# How side-chain swaps affect an antibody Fv against a DUF4286 protein

The target is a DUF4286 family protein from Bacteroidota, possibly just one domain of it.

Target sequence: MEVKESTANEMLYNVTVSIEPSLEPDWLLWMQTIHIPEVLKTQCFSRCVLSKVNGNEPNECTYSILYWAKDQVALNHYFNTYAEELQQQHKLRYDGNFVAFRTTMDLINTILA

The binder is an antibody Fv, numbered sequentially along each chain.

Starting sequences: VH: QVQLVQSGGGVVQPGRSLKLSCLASGYKFRISFMNWVKQRPGRGLEWIGRILTRNSLTHYNQDFKDRFTISRDKSKNTLYLQMNSLRPEDTAVYYCARDSDEYIEDWGQGTLVTVSS VL: DIQMTQSPSTLSASVGDRVTITCKASENVDYKLSWYQQKPGKAPKLLIYGGKKLHTGVPSRFSGSGSGTDFTLTISSLQPDDFATYYCGQQSWERGTFGQGTKVEVK

Computed backbone of the complex, before any changes:
């Protein structure tokens, strides 16, 4: 079977967002129907996983938005070409009601059970 | 409009303690990172640490971790810096600052602390 | 720890000059670099975030460029109001860092 080494160069891009609880339903709808699809439309990422972070405090409303980029070149292209505009769209809509942080990671391995 | 109004500074003797305050308005204080930044006279900006106001998650510059504590009171929309065992090199202007998206958007006016005999 | 190194430390310039200030990070910070302006006796204020995005109300003569570890702030035609100290900075999940500053002063 042919397995290309593209996964050896894969990058992960994680955005952690804590959103104001009263805006959580609106934010979830907008993220899933508008924002994440627009990020994926850039073709810099092959998929996205949106997860709610379980915490010790009620109403933390913290989410992980994890994207897969084929390699560093694709990730750099996203940052050079699309990231500013897309981050500003989120900022304009939710300013004063969120905190966000971004982490990039080298994908080391995917190990299946 | 976001405003960060600082108070609590002054002149103190070495070895004493001081608590600085930063009153926030114009945004949702309960969901932000709030930072403290030190600036010695004629010197640059030095990050002290920050607190996520929702749950008190804190991060510190290791140079300050043992003597300085960041806290907040959500009901009063107020950020605090507790400074203990003050030394002459702690003489500085101290700024509170807000960020939510990995850059500081708003700064307080600064509070002067002078540590001298 | 991320180190931020600005060049030059001090710059003498005249009104109308093109001014360029650089900032080097010891680690890749992607595009998460900001520029701040500070005048004597005043708090810093945000000029540029995300490497190149102008904050609301900042004159278009200011621009930012760069990514990764190397960043540049440019003032295309220096005005009297621009004599100040400039700082680069980054705010990541676990820490913040500032450059040592660049003072732009009248020649």
């Amino acid at each position: 079977m042919e397995v290309k080494e593209s996964t050896a160069n894969e990058m992960l891009y994680n955005v952690t967002v804590s959103i104001e609880p009263s805006l959580e339903p609106d934010w979830l709808l907008w993220m899933q129907t508008i924002h994440i699809p627009e990020v994926l439309k850039t073709q810099c990422f092959s998929r996205c996983v949106l997860s709610k972070v379980n915490g010790n405090e009620p109403n933390e409303c913290t989410y992980s938005i994890l994207y897969w980029a084929k390699d560093q070149v694709a990730l750099n292209h996203y940052f050079n070409t699309y990231a500013e505009e897309l981050q500003q769209q989120h900022k304009l809509r939710y300013d004063g009601n969120f905190v966000a942080f971004r982490t990039t990671m080298d994908l080391i391995n995917t190990i299946l059970a | 409009q976001v405003q960060l109004v600082q108070s609590g500074g002054g002149v103190v003797q070495p070895g004493r303690s001081l608590k600085l305050s930063c009153l926030a308005s114009g945004y949702k204080f309960r969901i932000s990172f709030m930072n403290w930044v030190k600036q010695r006279p004629g010197r640059g900006l030095e990050w002290i640490g920050r607190i996520l106001t929702r749950n008190s998650l804190t991060h510190y510059n290791q140079d300050f971790k043992d003597r300085f504590t960041i806290s907040r009171d959500k009901s009063k929309n107020t950020l605090y810096l507790q400074m203990n065992s003050l030394r002459p090199e702690d003489t500085a202007v101290y700024y509170c600052a807000r960020d939510s998206d990995e850059y500081i958007e708003d700064w307080g006016q600064g509070t002067l602390v002078t540590v001298s005999s | 720890d991320i180190q931020m190194t600005q060049s030059p430390s001090t710059l003498s310039a005249s009104v109308g000059d093109r001014v360029t200030i650089t900032c080097k990070a010891s680690e890749n910070v992607d595009y998460k670099l900001s520029w701040y302006q500070q005048k004597p006796g005043k708090a810093p204020k945000l000029l540029i975030y995300g490497g190149k995005k102008l904050h609301t109300g900042v004159p278009s003569r200011f621009s930012g460029s760069g990514s990764g570890t190397d960043f540049t702030l440019t003032i295309s035609s220096l005005q009297p109001d621009d004599f100040a100290t400039y700082y680069c900075g980054q705010q990541s999940w676990e820490r913040g860092t500032f450059g040592q500053g660049t003072k732009v002063e009248v020649k």

The target's site centers on a strand running from Phe98 to Thr104. Around it lie other strand residues, helical positions from Gln72 to Lys91, and loops carrying Glu20, Glu60 and Asp95. All structures and outcomes here come from computational predictions of the interface, and none has been measured.

## Mutant 1: CDR-L1

With light-chain Lys32 to Trp, binding is expected to increase relative to the starting design. The lysine hydrogen-bonds to the backbone of target Arg102, whereas tryptophan packs against target Tyr13, Phe79, Arg102 and Thr104. A broad ring probably suits this partly aromatic patch, and the swap also removes a positive charge near an arginine. This becomes the running best.

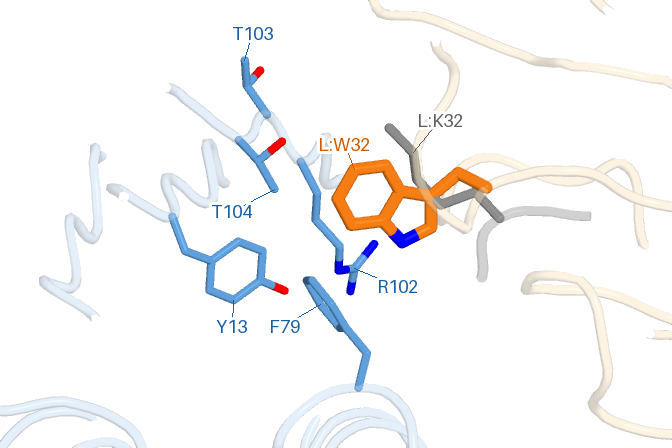
Light-chain Lys32 to Trp near target Tyr13, Phe79 and Arg102, with the old side chain gray, the new one orange and target residues blue. Throughout, dashed lines are the polar contacts of just the one model drawn; a bond that most other predictions lack is treated as absent in the text.

## Mutant 2: CDR-H1 and CDR-H3

For heavy-chain Phe33 to Met, Ser100 to Asp and Asp101 to Pro, the predicted call is that binding is sharply down. The original residues grip the target's central strand, with Ser100 pairing backbones with target Ala100 and Asp101 forming a salt bridge to target Arg102. The mutant cannot be placed reliably, so its contacts are unknown. Proline may distort the loop, but no single swap can be blamed, and all are dropped.

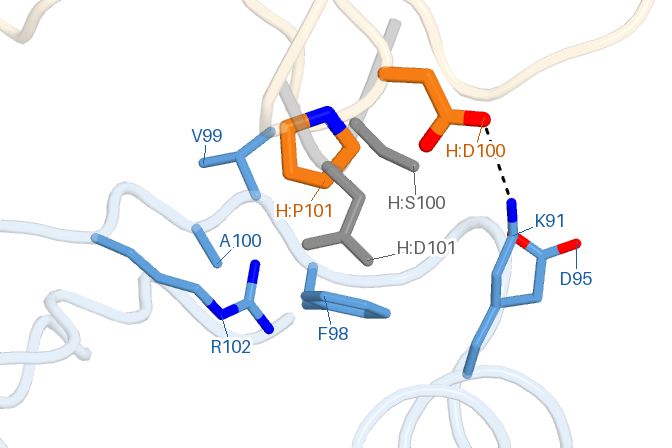
Heavy-chain Ser100 to Asp and Asp101 to Pro near target Lys91, Ala100 and Arg102.

## Mutant 3: CDR-H1

Against the running best, heavy-chain Ile31 to Phe likely loses on binding. The ring reaches target Ser18, but the pose shifts, and isoleucine's packing on target Val99 and backbone hydrogen bond to target Gly96 disappear. The extra bulk may fit poorly with the rest of this binder, so Ile31 stays.

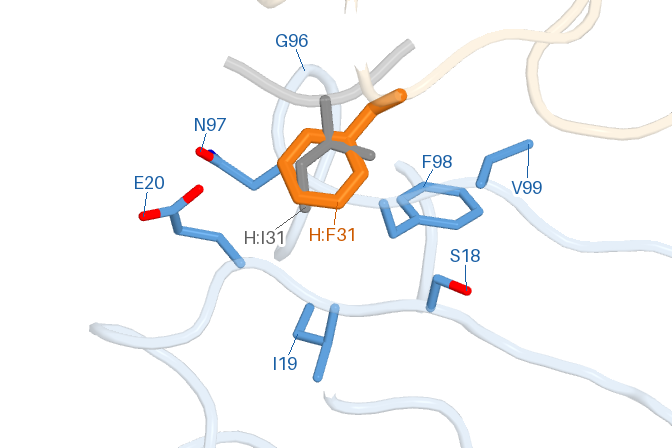
Heavy-chain Ile31 to Phe among target Ser18, Ile19, Gly96 and Val99.

## Mutant 4: CDR-H1, CDR-H3 and CDR-L3

Combining heavy-chain Ile31 to Phe, heavy-chain Ser100 to Glu and light-chain Trp93 to Asn leaves the Fv a stronger predicted binder. The pose shifts, and this time Phe31 retains contact with target Val99.

Heavy-chain Glu100 turns serine's hydrogen bond with target Lys91 into a salt bridge and keeps the backbone pairing with target Ala100. It also reaches target Gly96 and Phe98, though it sits near the like-charged target Asp95. Light-chain Asn93 trades packing on target Phe101 for hydrogen bonds to target Thr104 and the Arg102 backbone.

Since Phe31 alone is unfavorable, its companions presumably help, but their shares are unknown. All three swaps carry forward.

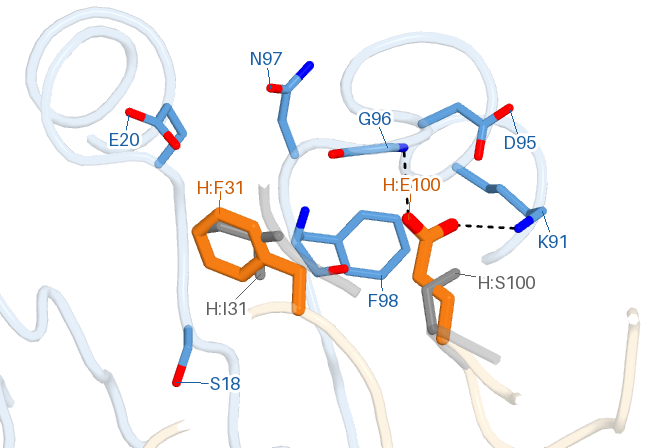
Heavy-chain Ile31 to Phe and Ser100 to Glu near target Ser18, Lys91, Asp95 and Phe98.

## Mutant 5: CDR-L3

The takeaway for light-chain Glu94 to Leu is that predicted binding holds steady. Glutamate only grazes target Arg102 and Thr103, while leucine packs against target Phe101 and Thr103. The added nonpolar contact brings no apparent net benefit, and Glu94 stays.

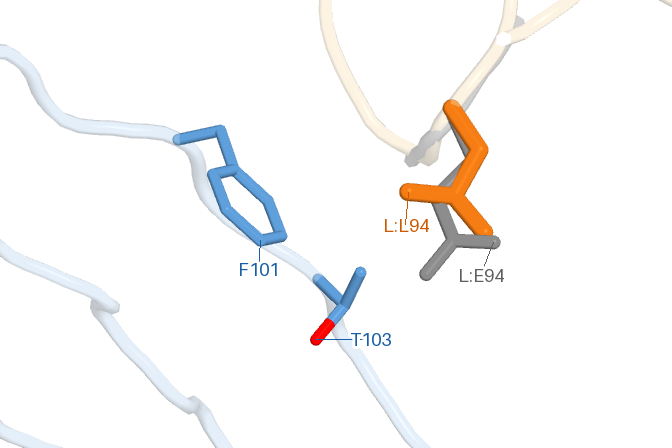
Light-chain Glu94 to Leu beside target Phe101 and Thr103.

## Mutant 6: CDR-H3

Given heavy-chain Glu102 to Tyr, the Fv will likely bind much worse. Glutamate packs on target Phe101 and holds target Arg102 through both a salt bridge and a hydrogen bond to its backbone. Tyrosine merely brushes target Gln87 and Arg102, and heavy-chain Glu100 loses its bridge to target Lys91. A bulky neutral ring seems unable to replace this acid, so the swap is rejected.

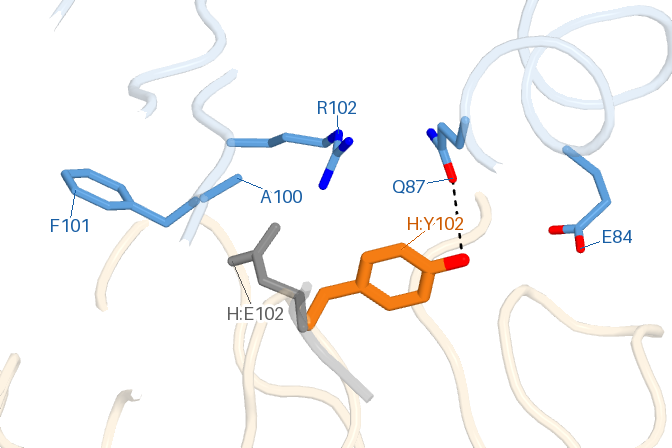
Heavy-chain Glu102 to Tyr near target Gln87, Phe101 and Arg102.

## Mutant 7: Across the heavy-chain CDRs

With heavy-chain Phe33 to Leu, Arg50 to Asp and Asp101 to Gly, binding is expected to fall far below the running best. Leu33 still packs on target Phe101, but Asp50 loses arginine's faint contact there. Gly101 gives up both the salt bridge to target Arg102 and packing on target Phe98. That makes glycine a plausible culprit, though it is not tested alone. None is kept.

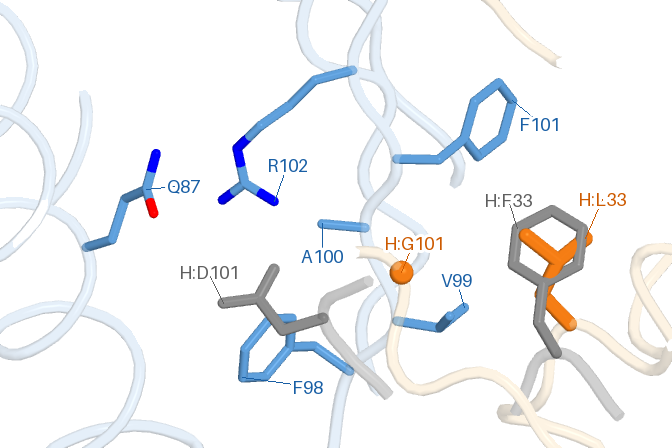
Heavy-chain Asp101 to Gly and Phe33 to Leu near target Phe98, Phe101 and Arg102.

## Mutant 8: CDR-H3

The computed call for heavy-chain Asp99 to Leu is that binding is down. Aspartate hardly reaches target Val99, and leucine makes no lasting contact. Neighboring heavy-chain Glu100 lets go of target Gly96 and Phe98. An acid here may support the loop's shape, although direct contacts explain little. Asp99 stays.

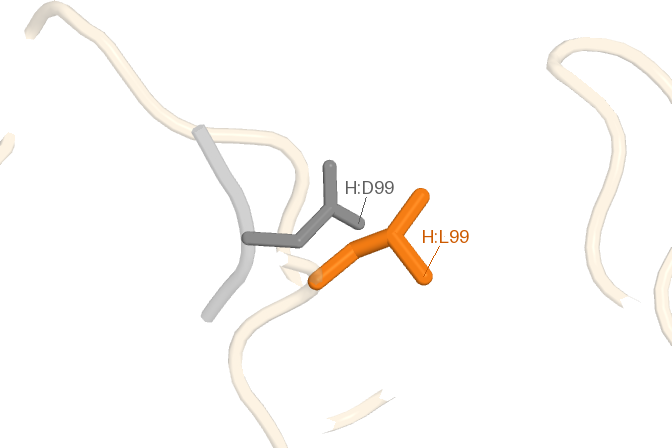
Heavy-chain Asp99 to Leu, with no target residue close enough to draw.

## Mutant 9: CDR-H2

Against the running best, heavy-chain Asn55 to Lys likely ties on binding. A glancing contact with target Glu60 becomes a salt bridge. Charge pairing on a loop may do little more than repay the cost of shedding water, and the swap is not kept.

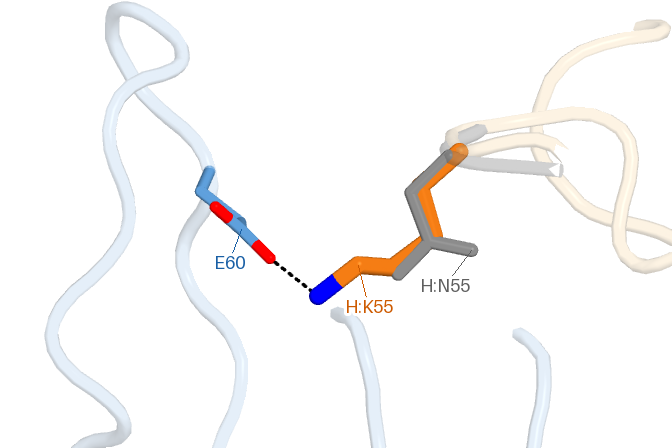
Heavy-chain Asn55 to Lys beside target Glu60.

## Mutant 10: CDR-H2

Heavy-chain Arg54 to Tyr leaves the Fv an equally good binder by prediction. Both residues pack on target Glu60. Arginine hydrogen-bonds to the target backbone at Asn59 and Glu60, while tyrosine does so at Ile19 and Cys61 and also touches target Ser18. It looks like an even trade, so Arg54 stays.

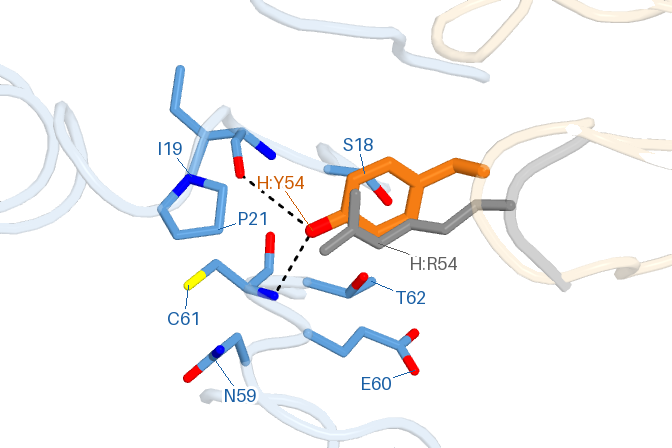
Heavy-chain Arg54 to Tyr among target Ser18, Ile19, Glu60 and Cys61.

## Mutant 11: CDR-H1 and CDR-H3

For heavy-chain Lys28 to Arg, Glu100 to Ser and Glu105 to Val, the takeaway is that modelled binding deteriorates. Arg28 preserves lysine's links to target Glu20 and Asn97. However, both glutamates' salt bridges to target Lys91 vanish, along with the backbone pairing to target Ala100. Leaving that lysine without these partners is a likely cost, though the swaps cannot be separated. All are dropped.

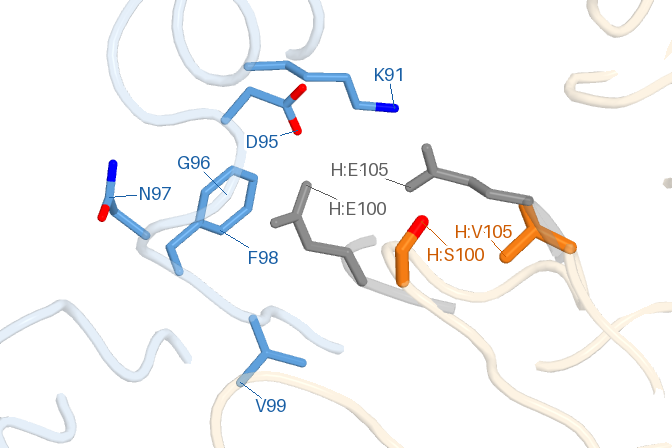
Heavy-chain Glu100 to Ser and Glu105 to Val near target Lys91, Asp95 and Phe98.

## Mutant 12: CDR-H1, CDR-H3 and CDR-L1

Given heavy-chain Lys28 to Arg, heavy-chain Asp99 to Glu and light-chain Asp30 to Asn, the Fv will likely bind no differently. Arg28 again preserves the old contacts, and Glu99 keeps the charge without settling on the target. Asn30 still packs on target Phe79 and adds a hydrogen bond to target Gln72. Heavy-chain Glu100 loses some strand contacts while heavy-chain Asp101 gains a bridge to target Lys91, so the changes may cancel. The running best stands.

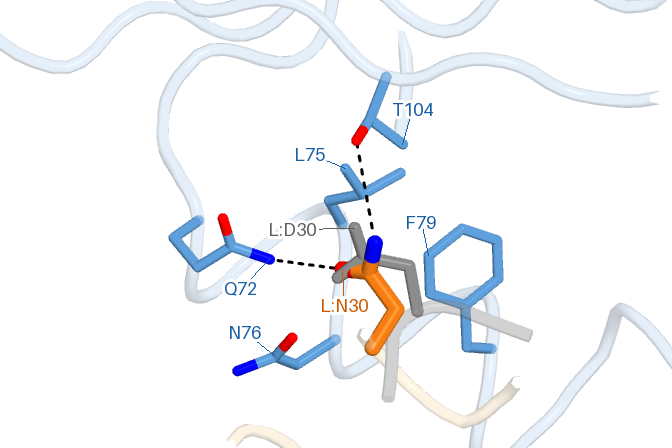
Light-chain Asp30 to Asn near target Gln72, Asn76 and Phe79.

## Mutant 13: CDR-H2

With heavy-chain Arg54 to Ile, binding is expected to rise above the running best. Isoleucine gives up arginine's hydrogen bonds to the target backbone but still packs on target Glu60, which now hydrogen-bonds to heavy-chain Asn55. That bond also appears with tyrosine, so the contacts don't fully explain the gain. A compact side chain may simply fit this loop more easily. Ile54 carries forward.

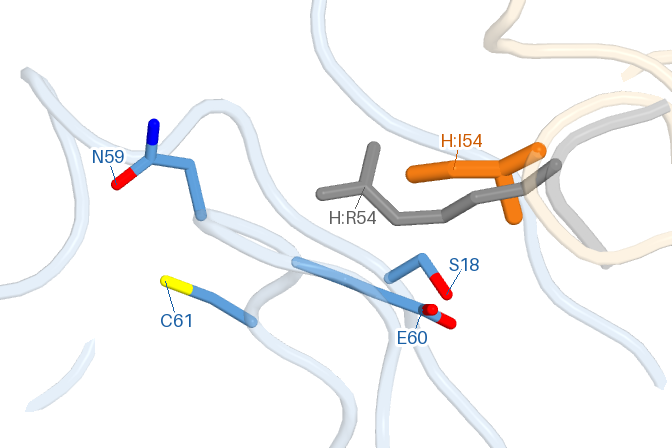
Heavy-chain Arg54 to Ile near target Ser18, Asn59 and Glu60.

## Mutant 14: CDR-H2

For heavy-chain Leu52 to Ile, the predicted call is that binding is far down. The side chain's packing moves from target Val99 to Phe101, heavy-chain Phe33 picks up target Val99, and heavy-chain Lys74 loses its bridge to target Glu57. These modest changes hardly account for such a drop. Branching nearer the backbone may be the problem, and Leu52 stays.

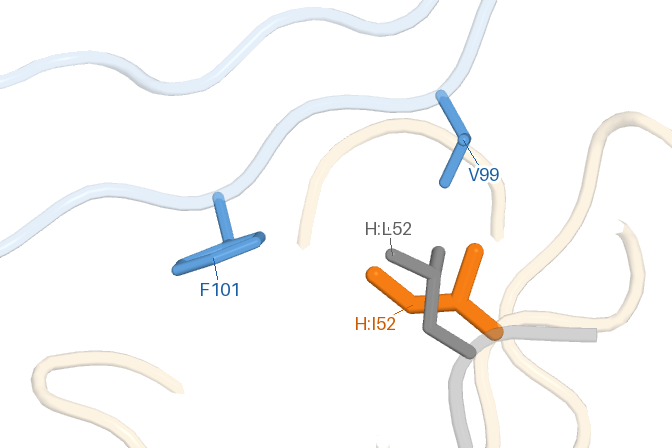
Heavy-chain Leu52 to Ile beside target Val99 and Phe101.

## Mutant 15: CDR-H1

Against the running best, heavy-chain Phe33 to Ile likely ties on binding. Isoleucine keeps the contact with target Phe101 and adds target Val99, while heavy-chain Glu100 loses its hydrogen bonds to the target backbone. Nonpolar packing appears sufficient here without a ring, but the swap is not adopted.

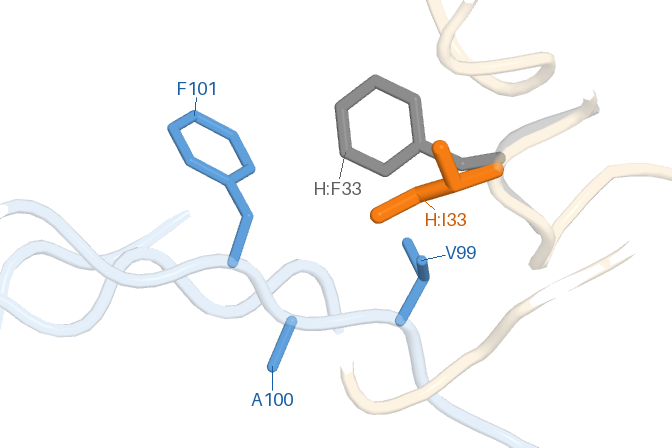
Heavy-chain Phe33 to Ile near target Val99, Ala100 and Phe101.

## Mutant 16: CDR-H2 and CDR-H3

Heavy-chain Asn55 to Asp, Glu100 to Asp and Tyr103 to Leu together leave the Fv a weaker predicted binder. Asp55 replaces a hydrogen bond to target Glu60 with a like-charge encounter. The shorter Asp100 still bridges to target Lys91 but loses target Gly96, Phe98 and Ala100. Leu103 cannot make tyrosine's hydrogen bond to target Lys91, and heavy-chain Glu105 loses its bridge there too. Any of these could contribute, and none of the swaps is kept.

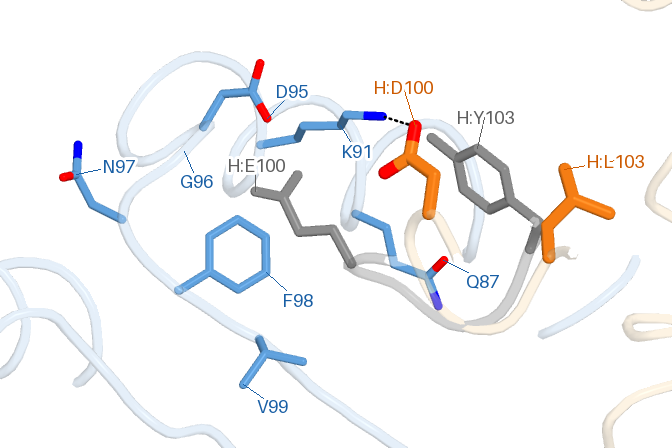
Heavy-chain Glu100 to Asp and Tyr103 to Leu near target Lys91, Gly96 and Phe98.

## Mutant 17: CDR-L2

The takeaway for light-chain Lys53 to Ile is that computed binding holds steady. Both residues pack on target Glu84, and isoleucine also reaches target Gln88. Lysine makes no salt bridge here, which may be why its charge is dispensable. The running best is unchanged.

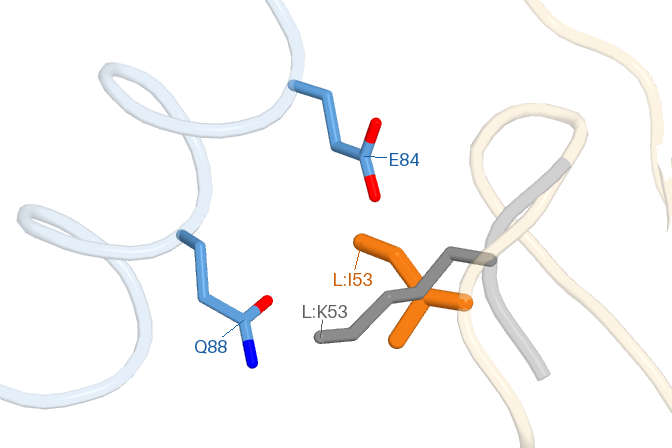
Light-chain Lys53 to Ile beside target Glu84 and Gln88.

## The best design

Mutant 13 is the overall best, with a confidently modelled interface and much stronger predicted binding than the start. It carries heavy-chain Phe31, Ile54 and Glu100, plus light-chain Trp32 and Asn93.

Final sequences: VH: QVQLVQSGGGVVQPGRSLKLSCLASGYKFRFSFMNWVKQRPGRGLEWIGRILTINSLTHYNQDFKDRFTISRDKSKNTLYLQMNSLRPEDTAVYYCARDEDEYIEDWGQGTLVTVSS VL: DIQMTQSPSTLSASVGDRVTITCKASENVDYWLSWYQQKPGKAPKLLIYGGKKLHTGVPSRFSGSGSGTDFTLTISSLQPDDFATYYCGQQSNERGTFGQGTKVEVK

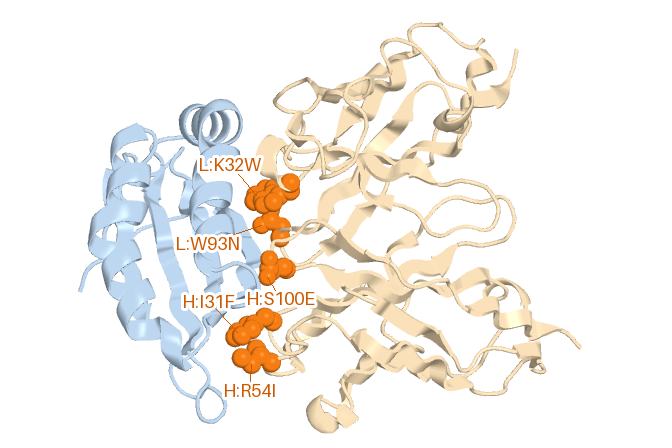
The whole final complex, with the target pale blue, the binder pale orange and side chains that differ from the start as orange spheres.

## What this target wants

The predictions favor an acidic CDR-H3 lying along the target's central strand. Heavy-chain Asp101 and Glu102 pair with target Arg102, while heavy-chain Glu100, Tyr103 and Glu105 engage target Lys91. Glu102 has the clearest individual support.

Around that core, they favor light-chain Trp32 against target Phe79, heavy-chain Leu52 on target Val99 and a compact, nonpolar heavy-chain Ile54 by target Glu60. Either Phe or Ile serves at heavy-chain 33. Heavy-chain Phe31 is supported only alongside heavy-chain Glu100 and light-chain Asn93, which hydrogen-bonds along the strand.

They argue against stripping acids from CDR-H3, even the barely contacting Asp99, and against treating Leu and Ile as interchangeable at heavy-chain 52. Extra contacts from heavy-chain 55 or light-chain 53 and 94 bring no predicted gain in binding.